# A nanobody interface with a probable inosine/xanthosine triphosphatase

The starting design is a 122-residue nanobody modelled against a helix and neighbouring strand and loops of its target, a probable inosine/xanthosine triphosphatase from Chloroflexota.

Target: MEILTVAVGTLNPVKIAATREVIHFYWPRARVEGVDVPSGVSPQPWGVEEMLRGARHRAERARALLDADLGVGMEGGVEDIPQAGGVFLSGWAAVVTRSGRVSFGSGGRVLLPPRLVERLRAGEELGPAMDVLSGQVNTKHTVGSVGILTRGFVKRGSQFAVALAYALAPLLHPEWYGEMDDG

Starting design: EVQLQASGGGLVQAGGSLRLSCAASGSTSSIDFMAWYRQSPGKERELVAKSLDKSTYDADSVKGRFTISNDAAKNTVDLQMNSLKPEDTAVYYCNAISFRSTTSYTYERRVWGQGTQVTVSS

Structure prediction before any mutation:
Amino acid sequence: MEILTVAVGTLNPVKIAATREVIHFYWPRARVEGVDVPSGVSPQPWGVEEMLRGARHRAERARALLDADLGVGMEGGVEDIPQAGGVFLSGWAAVVTRSGRVSFGSGGRVLLPPRLVERLRAGEELGPAMDVLSGQVNTKHTVGSVGILTRGFVKRGSQFAVALAYALAPLLHPEWYGEMDDG
Amino acid sequence: EVQLQASGGGLVQAGGSLRLSCAASGSTSSIDFMAWYRQSPGKERELVAKSLDKSTYDADSVKGRFTISNDAAKNTVDLQMNSLKPEDTAVYYCNAISFRSTTSYTYERRVWGQGTQVTVSS
């Protein structure tokens, strides 16, 4: 299928740039535009369900507002994985097609420092809490928490790019994935 | 059920202004966003503007001249039309959109209002 227009449910320049990078790999001529839409979830999502709901809400609303071929939503949050030693930072991407097909992908997870988790449980958002922990400012729009935690190996844009590429897999291989049974 | 009532159309001189209003009634809590479309004689219906929360979209043909606004408390969406041109002559329709979702699909349910005529004389 030819994708000519892509709406991203955010004005965050890192997420828009990551979306443009992935989309242009598959559809080099597509236009990618960010738009401010509500997530319908808290500013600091906890758990996969809340992250998926937020990402989906952004994708749906961005696509519909701009009447795009594809809507993209990206939601970061945290999840407790005690089997892996604690609370992890993760990010999810959702895509919504013009026909209404919804698909998700995630760029992975990184274990958070316990003192950062204490701040999150006390009600702080990840960005500000990471700024305090790291001694840096405004990291949400530059290196991001994954950049700090990996000493620059993983960029924030890279995490979202991978998540989006994974979310696109069912659209790139429609014969293999087919239609989902909604019951 | 959602029902839409459009009003505010009429005859206006080129360069003039007009304000359309669309009021929603019935099960309005299900409305996710509202839009204005128009249809000129001999042409297909085209999008004019959309409003969702704080974000809006305007078609290129009306950008800078028309302003869409909403009042969620009253369930209304208005279209302020300034610097009107004869080519803006059309029947204007409001539209309400609701999202319905399953695990793998999102569907849009659309409800259309009756049109209101706008005529711009030279």

All structures and changes in binding are predicted, not measured. Numbering is sequential along each chain rather than by an antibody scheme, and residues are the binder's unless marked as the target's.

CDR1 meets target Arg61 and Ala64, while CDR2 spans target Asp36, Pro38, Leu65 and Leu66. CDR3 crosses the helix at target Arg56 and Glu60, pairs with the strand and reaches the C-terminal tail.

## CDR3 along the strand and tail

The variant with arginine in place of Tyr105 is predicted to bind about as well as the starting design, which remains the running best. Hydrogen bonds to target Arg56 and Glu179 give way to one with the backbone of target Ser99, and Thr106 loses its bond to target Arg56. Packing against target Arg101 persists, and the exchanges may roughly balance.

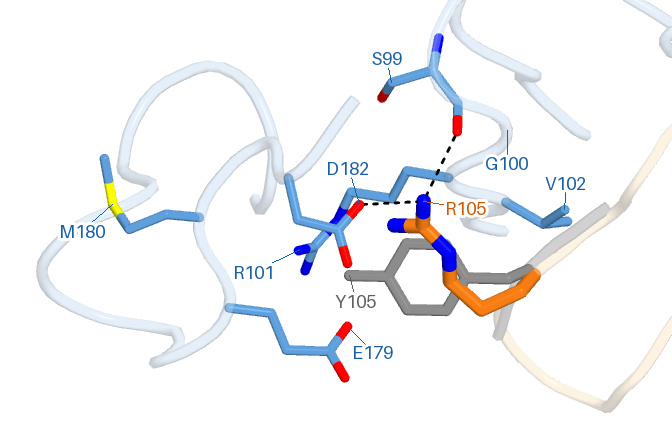
Arginine (orange) in place of Tyr105 (gray), with target Ser99, Arg101 and Glu179 (blue). In every panel, a dashed line is a polar contact in that particular model; the description keeps to bonds found in a majority of the models.

With tyrosine in place of Thr106, predicted binding is far worse. Threonine hydrogen-bonds to target Arg56 and Glu60 and pairs its backbone with target Gly100. The variant cannot be placed reliably, so crowding by the ring is only a possible explanation.

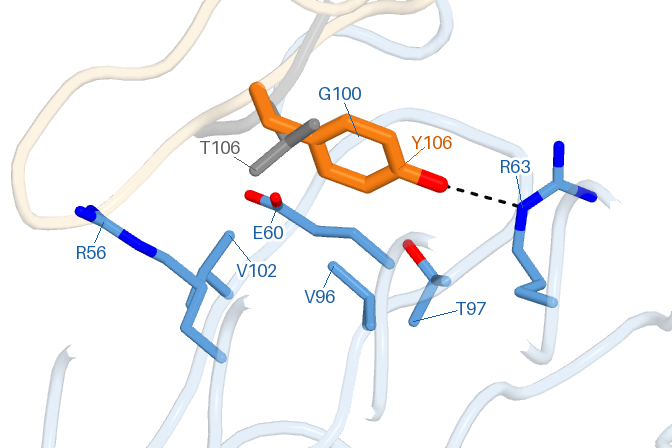
Tyrosine in place of Thr106, with target Arg56, Glu60 and Gly100.

For glycine in place of Thr102, the prediction is reduced binding. The backbone bond to target Arg56 survives, but the hydrogen bond and packing with target Asp182 disappear, suggesting that threonine helps hold the tail. Thr106 also trades its bond to target Arg56 for packing along the strand.

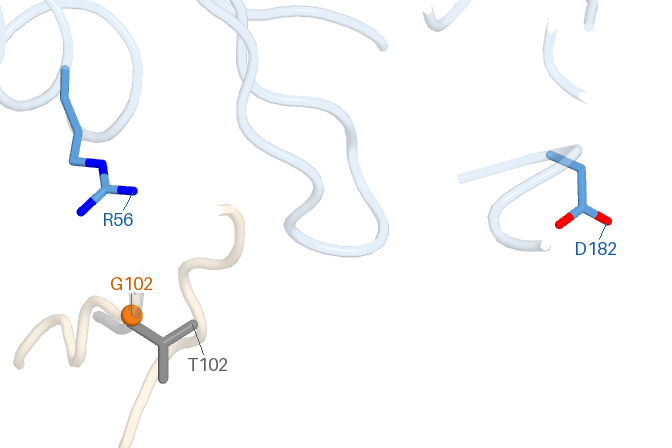
Glycine in place of Thr102, with target Arg56 and Asp182.

## CDR2 and the helix face

Carrying glutamate in place of Ser55, histidine in place of Tyr57, threonine in place of Ser101 and isoleucine in place of Thr103, the binder is expected to bind worse than the running best. Glu55 puts a negative charge beside target Asp36, where serine made a hydrogen bond, and His57 only grazes target Leu65 and Leu66. Either could outweigh Thr101's new contact with target Arg56, but the effects cannot be separated.

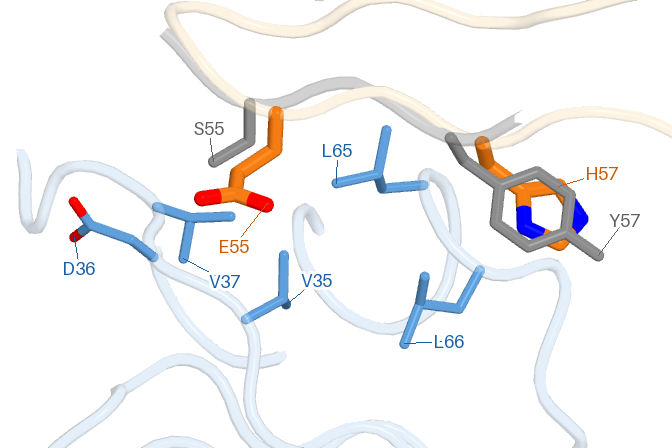
Glutamate in place of Ser55 and histidine in place of Tyr57, with target Asp36, Leu65 and Leu66.

The computed effect of tyrosine in place of Phe99 is a large reduction in binding. Phenylalanine rests against target Glu60, Arg61 and Ala64. An added hydroxyl may be hard to accommodate there, though the variant yields no dependable structure to confirm this.

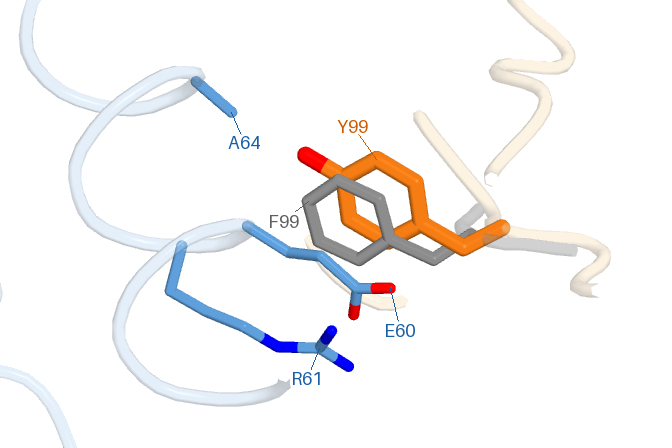
Tyrosine in place of Phe99, with target Glu60, Arg61 and Ala64.

For valine in place of Asp53, the predicted verdict is unfavorable. Aspartate lies against target Pro38, whereas valine, though more hydrophobic, hardly reaches it. A new contact between Leu52 and target Val37 apparently does not compensate.

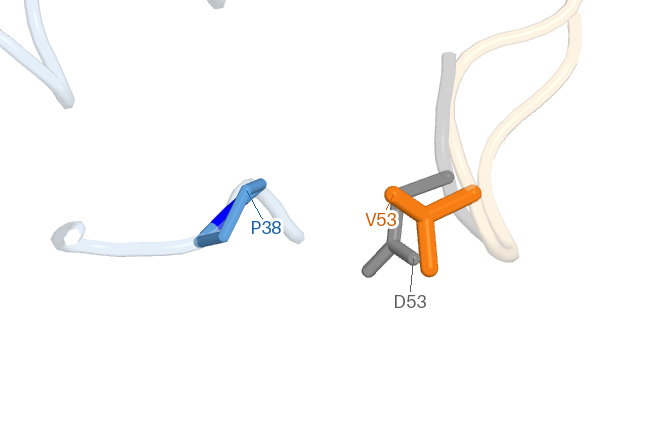
Valine in place of Asp53, with target Pro38.

The variant with isoleucine in place of Asp53 is modelled as a weaker binder than the running best. Isoleucine makes no lasting contact, and Leu52 exchanges target Arg61 for Val37. Both results at position 53 suggest that branched hydrophobic side chains seat this loop less well.

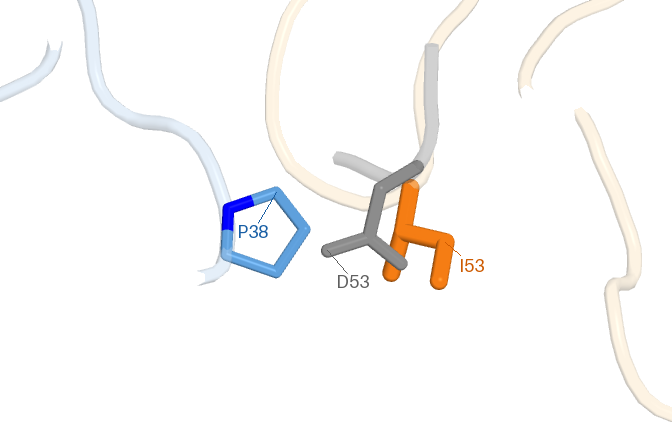
Isoleucine in place of Asp53, with target Pro38.

## The flanks of the interface

With glutamate in place of Asp32, phenylalanine in place of Leu52, isoleucine in place of Thr102 and lysine in place of Ser104, expected binding is worse. Glu32 and Phe52 preserve their predecessors' contacts, but positions 102 and 104 both release target Asp182, and the latter also leaves target Met180. Arg110 additionally approaches the like-charged target Arg63. A looser tail may contribute, although no single replacement can be blamed.

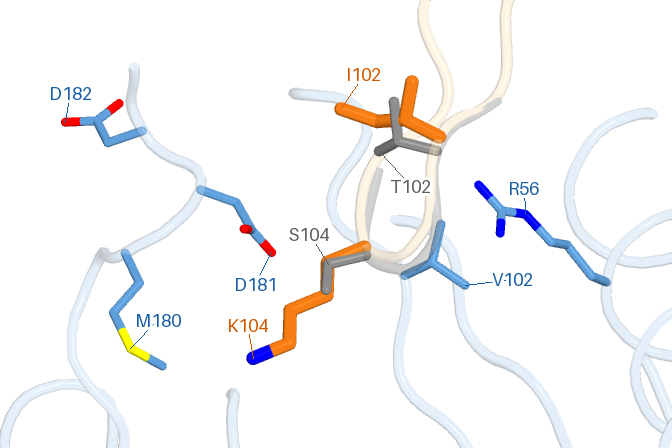
Lysine in place of Ser104 and isoleucine in place of Thr102, with target Arg56, Met180 and Asp182.

For glycine in place of Leu52, the prediction is essentially unchanged binding. Leucine's packing against target Pro38 and Arg61 vanishes, but Asp32 and Phe33 gain contact with the helix, perhaps making up the difference. The running best keeps leucine.

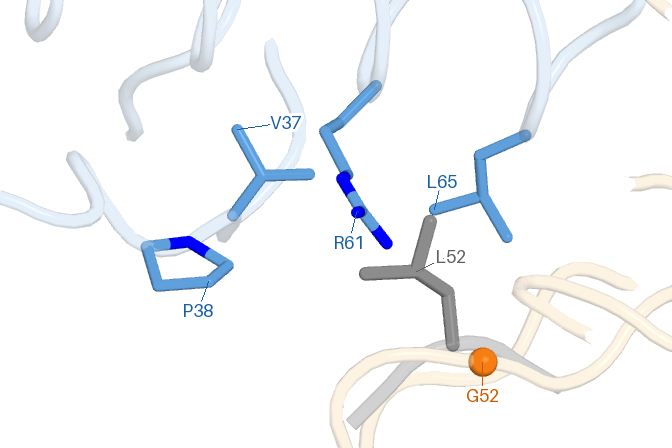
Glycine in place of Leu52, with target Pro38, Arg61 and Leu65.

Carrying valine in place of Ser104, the binder is predicted to bind like the running best, which stays unchanged. Backbone pairing with target Val102 and packing against target Met180 persist. The bond to target Asp182 is lost, as is Tyr57's packing against target Leu65 and Leu66, with little apparent net cost.

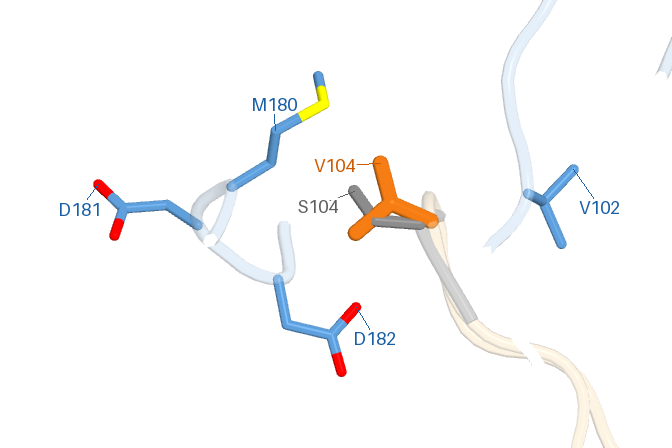
Valine in place of Ser104, with target Val102, Met180 and Asp182.

The modelled effect of glutamate in place of Asp32, lysine in place of Ser55, tryptophan in place of Thr103 and valine in place of Glu108 is a large reduction in binding. Valine cannot reproduce Glu108's salt bridge with target Arg63, but without a trustworthy model of this complex the cause remains open.

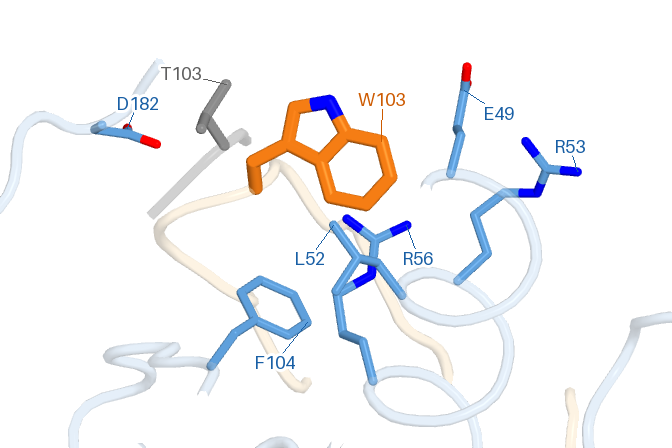
Tryptophan in place of Thr103, with target Arg53, Arg56 and Asp182.

## CDR3 between helix and strand

For arginine in place of Ser101, the predicted verdict is strongly favorable. Serine only brushes target Arg56 and Glu60, whereas the longer arginine lies against the former and forms a salt bridge with the latter. These gains appear to outweigh the nearby positive charges of target Arg56 and Arg61. This variant becomes the running best.

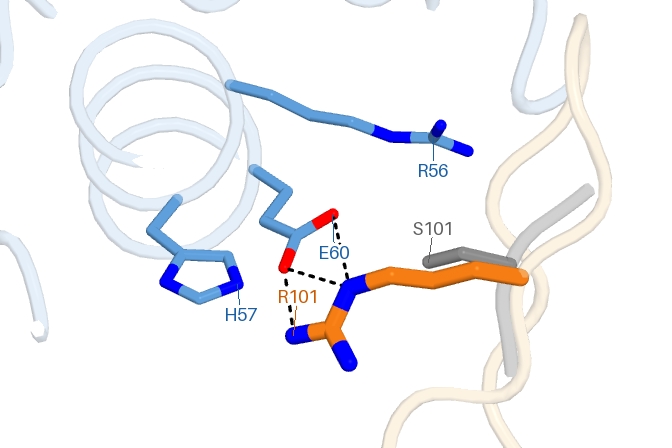
Arginine in place of Ser101, with target Arg56, His57 and Glu60.

The variant with isoleucine in place of Leu52, lysine in place of Tyr57, tyrosine in place of Ser104 and arginine in place of Tyr105 is computed to be a stronger binder than the running best. Tyr104 extends packing from target Met180 to Asp181 and Asp182, and Arg105 forms a salt bridge with target Glu179. Ile52 keeps leucine's contacts, while Lys57 retains only target Leu65. Fuller engagement of the tail could explain the gain, but credit belongs to the group; Arg105 alone was neutral in the starting design. All four replacements are carried forward.

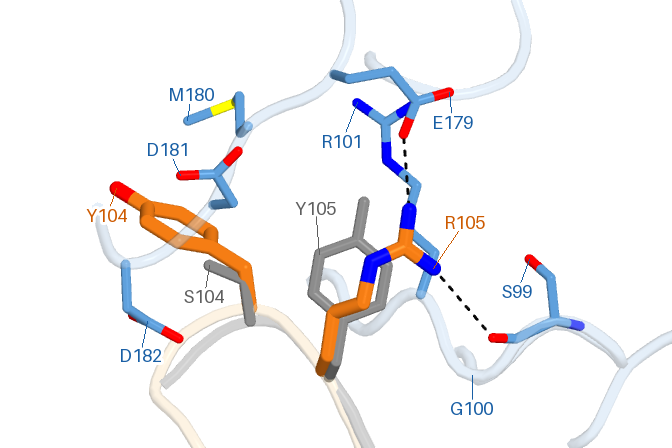
Arginine in place of Tyr105 and tyrosine in place of Ser104, with target Ser99 and Glu179 through Asp182.

With isoleucine in place of Lys57, tryptophan in place of Phe99, asparagine in place of Arg101 and isoleucine in place of Thr103, predicted binding is worse. Trp99 touches the same helix residues, and Ile57 adds target Leu66. However, Asn101 offers target Glu60 a hydrogen bond instead of a salt bridge, and Ile103 gives up a side-chain bond to target Asp182. These polar losses are plausible contributors, though neither is isolated.

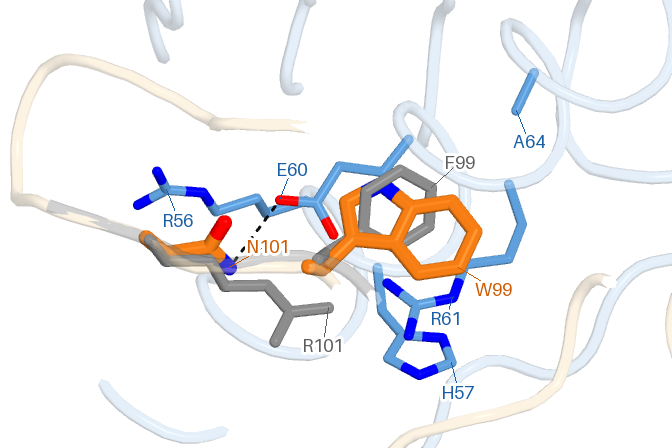
Asparagine in place of Arg101 and tryptophan in place of Phe99, with target Arg56, Glu60 and Ala64.

For tyrosine in place of Thr106, now in the current running best, the prediction is greatly reduced binding. The ring keeps the strand pairing and gains contacts with target Arg63, Val96, Thr97 and Val102, but the hydrogen bonds to target Arg56 and Glu60 disappear. CDR2 contacts also rearrange, suggesting that the extra bulk shifts the whole binder.

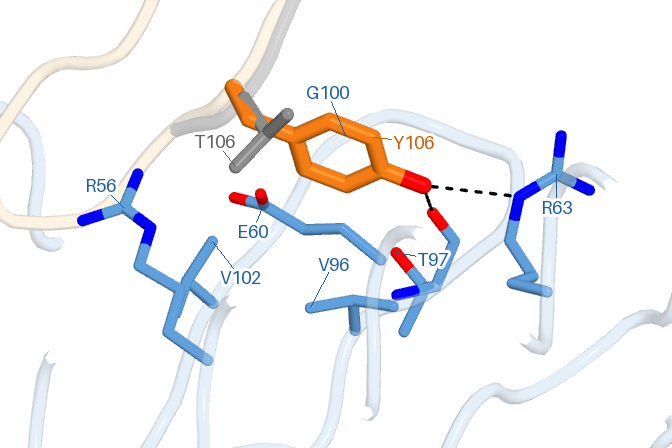
Tyrosine in place of Thr106, with target Glu60, Arg63, Val96 and Thr97.

Carrying serine in place of Asp53, lysine in place of Arg101, phenylalanine in place of Thr103 and leucine in place of Thr106, the binder is expected to bind far worse than the running best. Ser53 and Lys101 preserve the earlier contacts. Phe103 loses a side-chain bond to target Asp182, and Leu106 lacks threonine's bonds to target Arg56 and Glu60. This fits a need for a small polar residue at 106, although the other replacements may contribute.

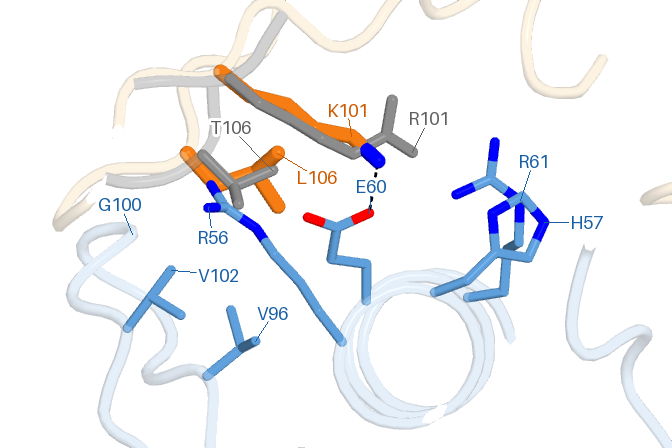
Lysine in place of Arg101 and leucine in place of Thr106, with target Arg56, Glu60 and Gly100.

## The whole interface

The best design overall carries Ile52, Lys57, Arg101, Tyr104 and Arg105. It is predicted to bind far better than the starting design, with a confidently modelled interface.

Final design: EVQLQASGGGLVQAGGSLRLSCAASGSTSSIDFMAWYRQSPGKERELVAKSIDKSTKDADSVKGRFTISNDAAKNTVDLQMNSLKPEDTAVYYCNAISFRRTTYRTYERRVWGQGTQVTVSS

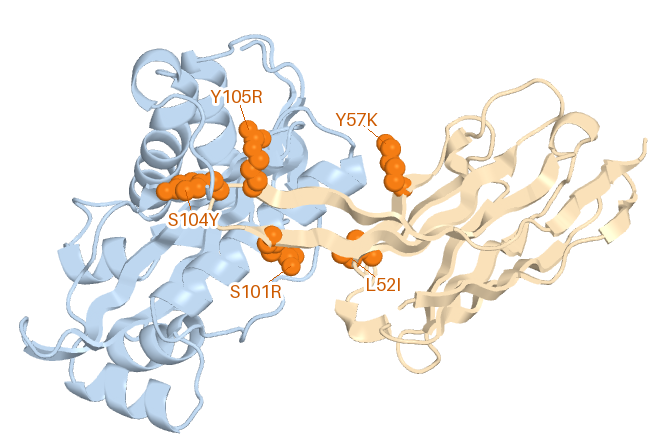
The final complex, with the target pale blue, the binder pale orange and side chains that differ from the start as orange spheres.

The predictions favor a CDR3 organized around target Glu60: phenylalanine at 99 against the helix, a long positive side chain at 101 for the salt bridge, and a small hydrogen-bonding threonine at 106 linking helix and strand. Along the tail they favor Thr102 and, as part of a combined change, aromatic Tyr104 and positive Arg105. Asp32 and Glu108 supply salt bridges to target Arg61 and Arg63, though neither is tested alone, while positions 52, 104 and 105 tolerate some variety.

They disfavor tyrosine at 99 or 106, glycine at 102 and branched hydrophobic residues instead of Asp53. Extra contacts from a larger side chain are no assurance of better predicted binding when they displace existing hydrogen bonds.